Interviewer: What chemical problem does this site pose?

Designer: The target, a DNA-binding MarR family transcriptional regulator from Actinomycetes, mixes charged and polar groups with exposed hydrophobic patches. A binder has to cover the patches while finding partners for the polar groups it takes out of water. Every structure and binding outcome here is computed, not measured.

Interviewer: The target reads: MPPAKRKTDSSATAKPVTPYAEFERAVAVYTAAGGQESVQRIVTAISRVGRRLDIYYRQQFLDLDISPGEWSVLTSLAVEGPEGHSTPSHLADVCGVSPSTMTHRLDGMVARELVAREPDATNRTRMQVTLTSAGWELFRRAVTEADVVESNLVTPLDDDERRQLAMLLEKIVAGLRAH

The starting design, a 94-residue minibinder, reads: SKDEEEIRELYEEALRLAKEVGPLVEEILKRTGDPNSKEYKKAMRRFGRAMELFGNNVEFIKAEGGKLSPERIKQILRQSVKNFKFEREAIRKM

Each mutant is built on the template, our best design so far. Does swapping E to Q at position 52, N to T at position 56 and F to R at position 86 reduce the binder's affinity?

Designer: Yes, predicted affinity falls sharply, and no reliable bound arrangement emerges. In the template, binder E52 hydrogen-bonds to target Y56, binder N56 grazes it, and F86 rests on target T144, E145 and V148. Replacing that ring with a charge may be costly, but the swaps can't be separated.

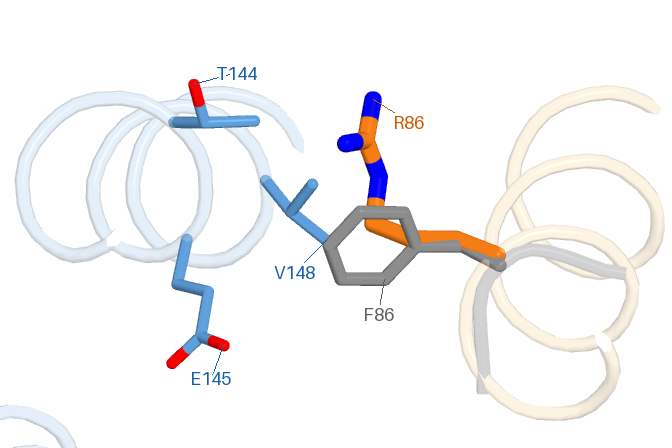
F to R at position 86 beside target T144, E145 and V148, with the old side chain gray, the new one orange and target residues blue. Each close-up shows one of several predicted models, with close polar atoms joined by dashes; the text counts only contacts that most of the models share.

Interviewer: In which direction do N to D at position 56 and I to V at position 76 push binding?

Designer: Upward, in the prediction, so this becomes the template. On the binder's second helix, D56 gains a salt bridge to target R52, which neutral asparagine cannot make. On the third, the smaller V76 still covers target T155. The charge pairing is the likelier cause, though it isn't isolated.

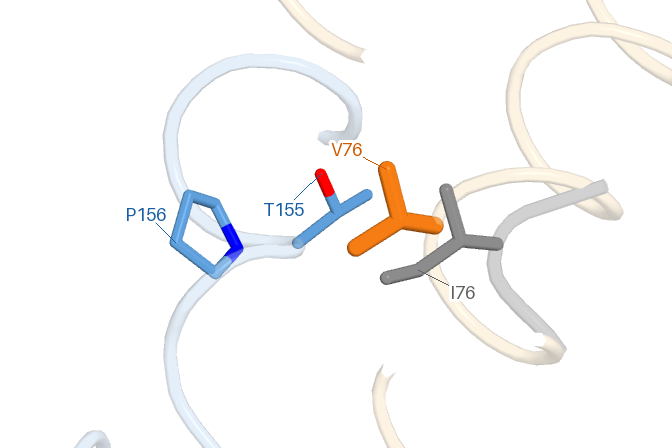
I to V at position 76, with target T155 and P156.

Interviewer: Is E to Y at position 87 an upgrade over the template?

Designer: Yes, a large predicted upgrade, and it is carried forward. The glutamate has no stable partner, whereas tyrosine lies against target V148. Some salt bridges shift elsewhere, but I infer that the gain comes from covering a hydrophobic side chain with an aromatic ring.

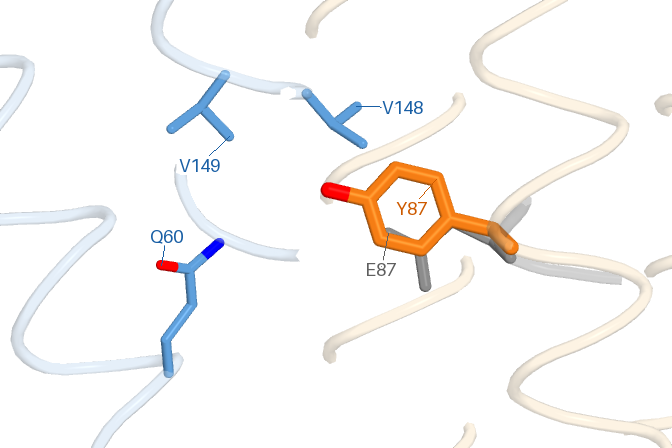
E to Y at position 87, with target Q60, V148 and V149.

Interviewer: Claim: a mutant with R to W at position 46, F to Y at position 60 and N to H at position 83 binds about as well as the template. True or false?

Designer: False; it is predicted to bind far worse. W46 reaches target D63 but gives up arginine's salt bridge to target E145. H83 stays against target V148 and N152 without asparagine's hydrogen bond to the latter, while Y60 keeps target P156 and adds T155. Extra bulk seems a poor trade for polar pairing.

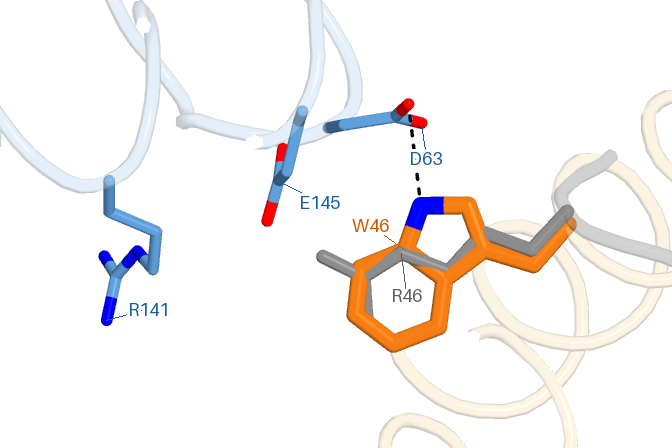
R to W at position 46, with target D63, R141 and E145.

Interviewer: What's your best estimate for V to S at position 76, N to L at position 83 and F to H at position 86: stronger, weaker or preserved binding?

Designer: Much weaker, by this prediction. Small, polar S76 lets go of target T155. L83 only skims target V148 and N152, and its side chain cannot hydrogen-bond. H86 keeps phenylalanine's neighbours but is less hydrophobic. Any of these could contribute.

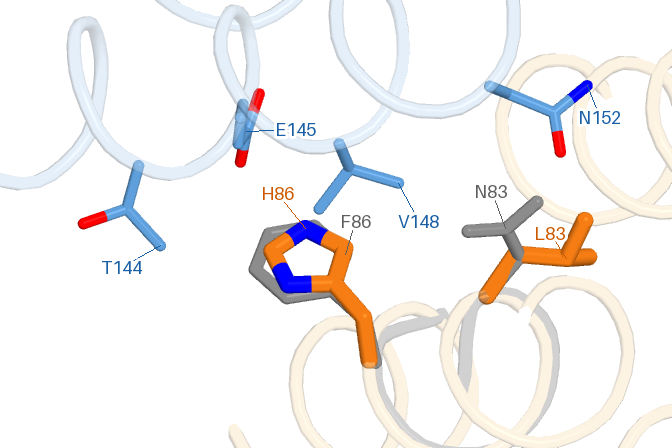
F to H at position 86 and N to L at position 83, with target T144, E145, V148 and N152.

Interviewer: Do K to P at position 38, L to A at position 53 and N to L at position 83 reduce affinity?

Designer: Yes, modelled affinity decreases. Binder L53 nestles against target Y56 and N152, while alanine hardly reaches N152, probably leaving a gap. L83 again forfeits the hydrogen bond. P38 loses a faint touch on target D65, and proline may also strain the helix.

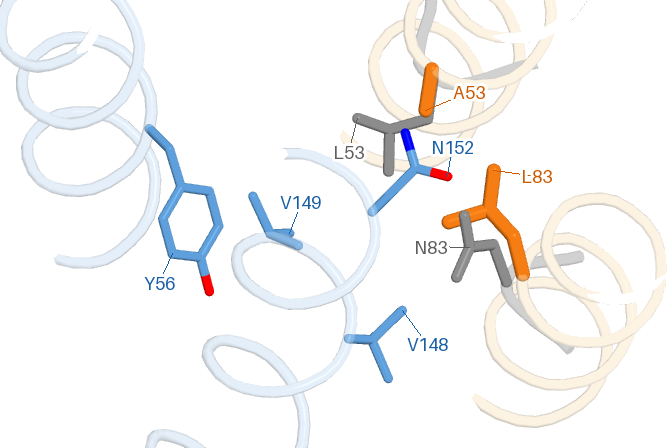
L to A at position 53 and N to L at position 83, with target Y56, V148, V149 and N152.

Interviewer: Which way does L to V at position 15 push binding?

Designer: Nowhere; predicted binding stays put, and so does the template. The position is on the binder's first helix, where neither side chain engages the target.

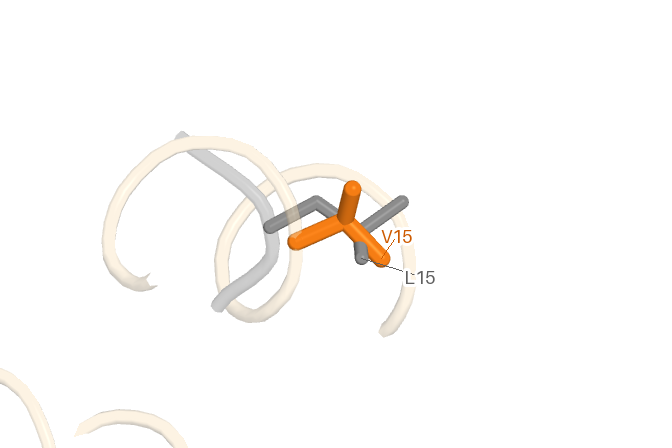
L to V at position 15, with no target residue near enough to draw.

Interviewer: Is combining K to Q at position 41, M to L at position 44 and A to V at position 90 an upgrade?

Designer: Yes, a predicted upgrade, and it becomes the template. Positions 41 and 44 have no lasting target contact before or after. V90 newly brushes target E145, and binder R46 settles against target D63. Those small changes don't really explain the gain.

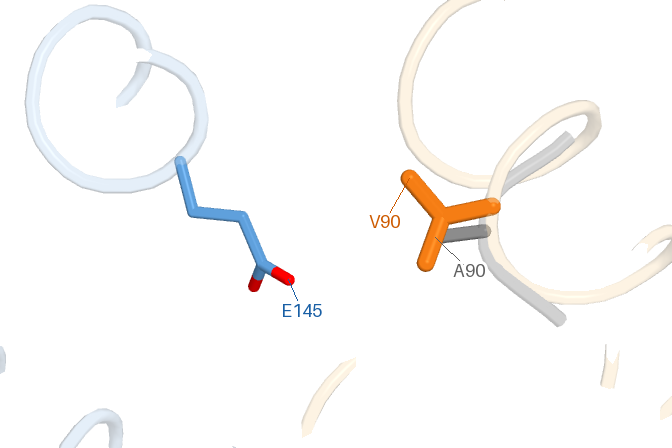
A to V at position 90, with target E145.

Interviewer: Claim: with M to Q at position 94, the mutant and the template bind about equally. True or false?

Designer: True, as modelled, so the template stands. Neither residue at the binder's tail holds the target. Elsewhere, binder K38 takes over from K42 in pairing with target D65.

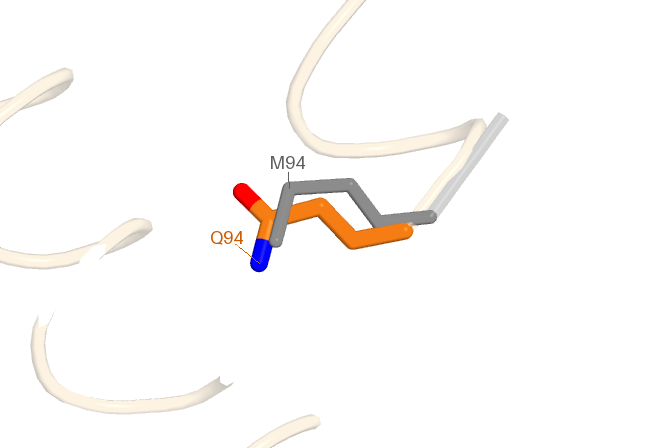
M to Q at position 94, with no target residue near enough to draw.

Interviewer: Would you estimate that K to E at position 62, S to T at position 69 and K to E at position 93 strengthen, weaken or preserve binding?

Designer: They preserve it, by this computation, and aren't kept. Positions 62 and 69 remain uninvolved. E93 forms a salt bridge to target R141 that lysine cannot, but an exposed pair may earn little because water competes for both charges.

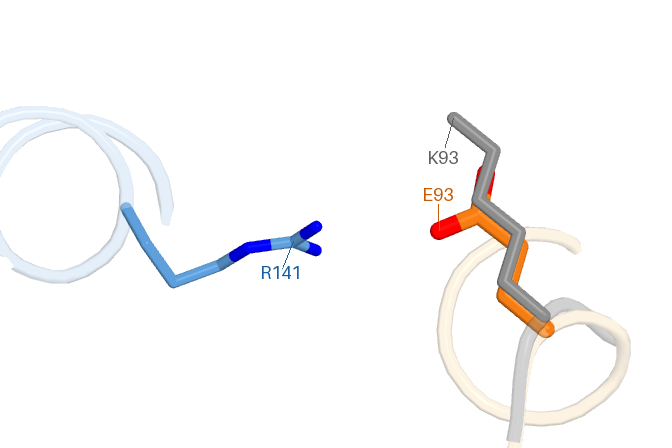
K to E at position 93, with target R141.

Interviewer: Do R to D at position 45, F to M at position 60 and R to Y at position 72 reduce affinity?

Designer: Yes, steeply in the prediction, which finds no dependable placement for the binder. In the template, R45 pairs with target D63, F60 leans on target P156, and R72 hydrogen-bonds to the backbone of target T155 and P156. Aspartate would plausibly repel D63, but all of those interactions are disturbed at once.

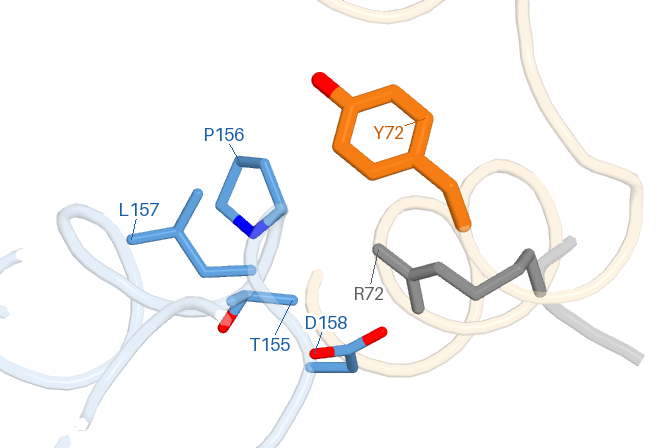
R to Y at position 72, with target T155, P156, L157 and D158.

Interviewer: Where do L to K at position 29 and Q to E at position 75 push binding?

Designer: Neither up nor down, computationally, so the template stays. These positions, on the first and third helices, make no persistent target contact with either the old side chains or the new charged ones.

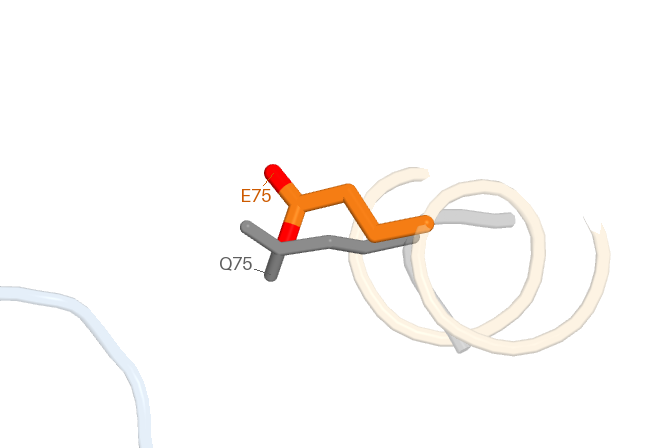
Q to E at position 75, with no target residue near enough to draw.

Interviewer: Is R to K at position 46, with R to K at position 49 and E to A at position 52, an upgrade?

Designer: No, it's a large predicted downgrade. Both lysines still find acidic partners, but K49 lacks arginine's hydrogen bond to target Q59 and salt bridge to target D63. A52 scarcely meets target Y56, and binder Y87 slips off target V148. Charge alone may not replace arginine's broad hydrogen-bonding head, though the alanine could also be responsible.

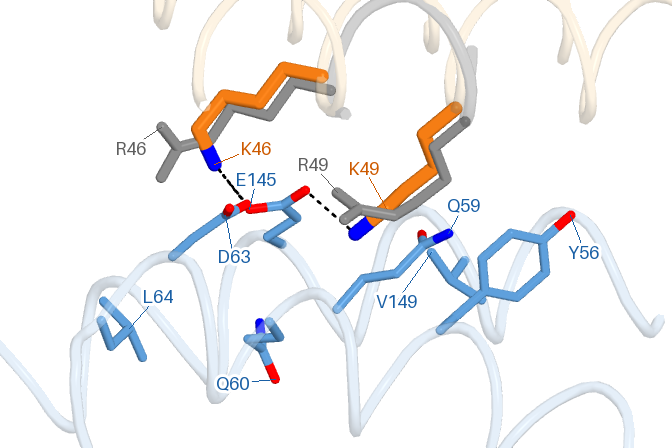
R to K at positions 49 and 46, with target Y56, Q59, D63, E145 and V149.

Interviewer: Claim: E to R at position 5 and I to L at position 91 leave binding about equal. True or false?

Designer: True in the prediction, and we keep the template. Both positions, near the binder's ends, stay clear of the target. Binder E52 picks up a hydrogen bond to target Y56 without evident benefit.

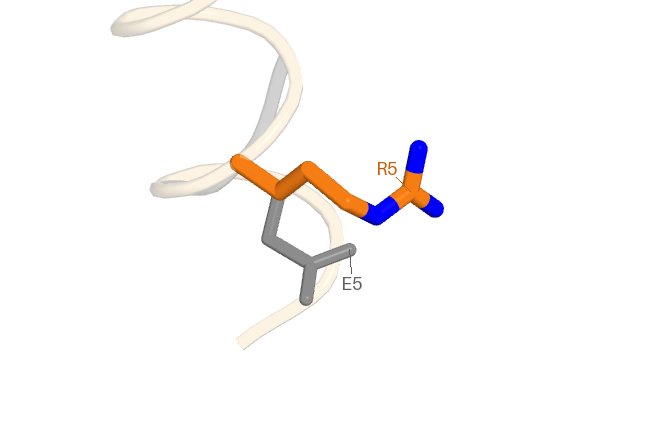
E to R at position 5, with no target residue near enough to draw.

Interviewer: Your best estimate for R to N at position 45, R to Y at position 46 and E to K at position 52?

Designer: They greatly weaken predicted binding. N45 loses the salt bridge to target D63, and Y46 the one to target E145. Binder K52 puts a positive charge near target R52, and binder L53 comes away from target Y56 and V149. Mismatched charges are a reasonable explanation.

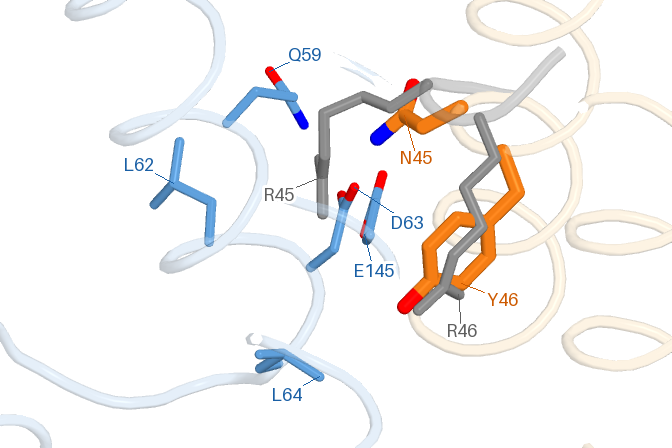
R to Y at position 46 and R to N at position 45, with target L62, D63 and E145.

Interviewer: Do K to R at position 42 and R to K at position 72 reduce affinity?

Designer: No, predicted affinity seems steady, and the template is unchanged. R42 trades a salt bridge with target D65 for a hydrogen bond to target D63's backbone. K72 still hydrogen-bonds to the target loop's backbone, now at T155 and L157. Either basic residue appears to serve at these edges.

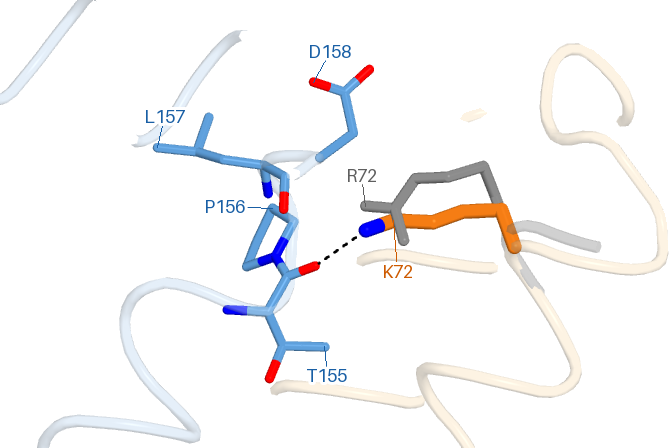
R to K at position 72, with target T155, P156, L157 and D158.

Interviewer: Which design comes out best overall?

Designer: The template carrying Q41, L44, D56, V76, Y87 and V90. It is predicted to bind far better than the start, with a confidently modelled interface.

Its sequence is: SKDEEEIRELYEEALRLAKEVGPLVEEILKRTGDPNSKEYQKALRRFGRAMELFGDNVEFIKAEGGKLSPERIKQVLRQSVKNFKFYREVIRKM

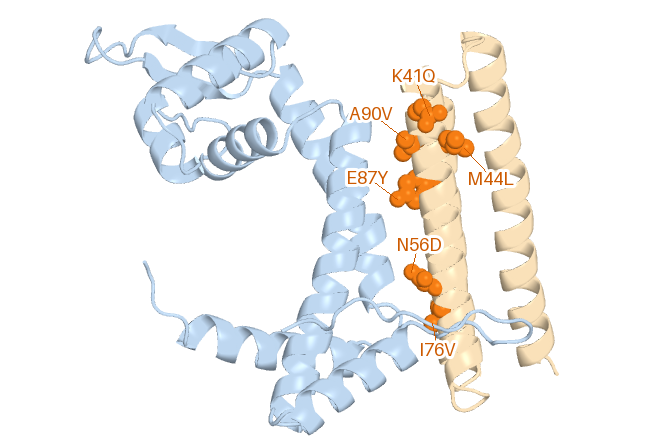
The final complex, with the target pale blue, the binder pale orange and side chains that differ from the start as orange spheres.

Interviewer: So what does this target want from a binder?

Designer: The predictions favor arginines at binder positions 45, 46 and 49, facing target D63 and E145, and an acid at 56 facing target R52. They favor hydrophobic cover too: binder L53 on target Y56 and V149, F60 on P156, and aromatic rings at 86 and 87 around V148. Tyrosine at 87 is the only gain traced to a single swap. Binder N57 and N83 supply hydrogen bonds to target N152, while positions 42 and 72 seem to accept lysine or arginine.

The cautions come from combined swaps, so they are less certain individually. Avoid replacing the central arginines, even with lysine, putting a positive charge at binder position 52, shrinking L53, making positions 76 or 86 polar, or giving up the hydrogen bond from N83.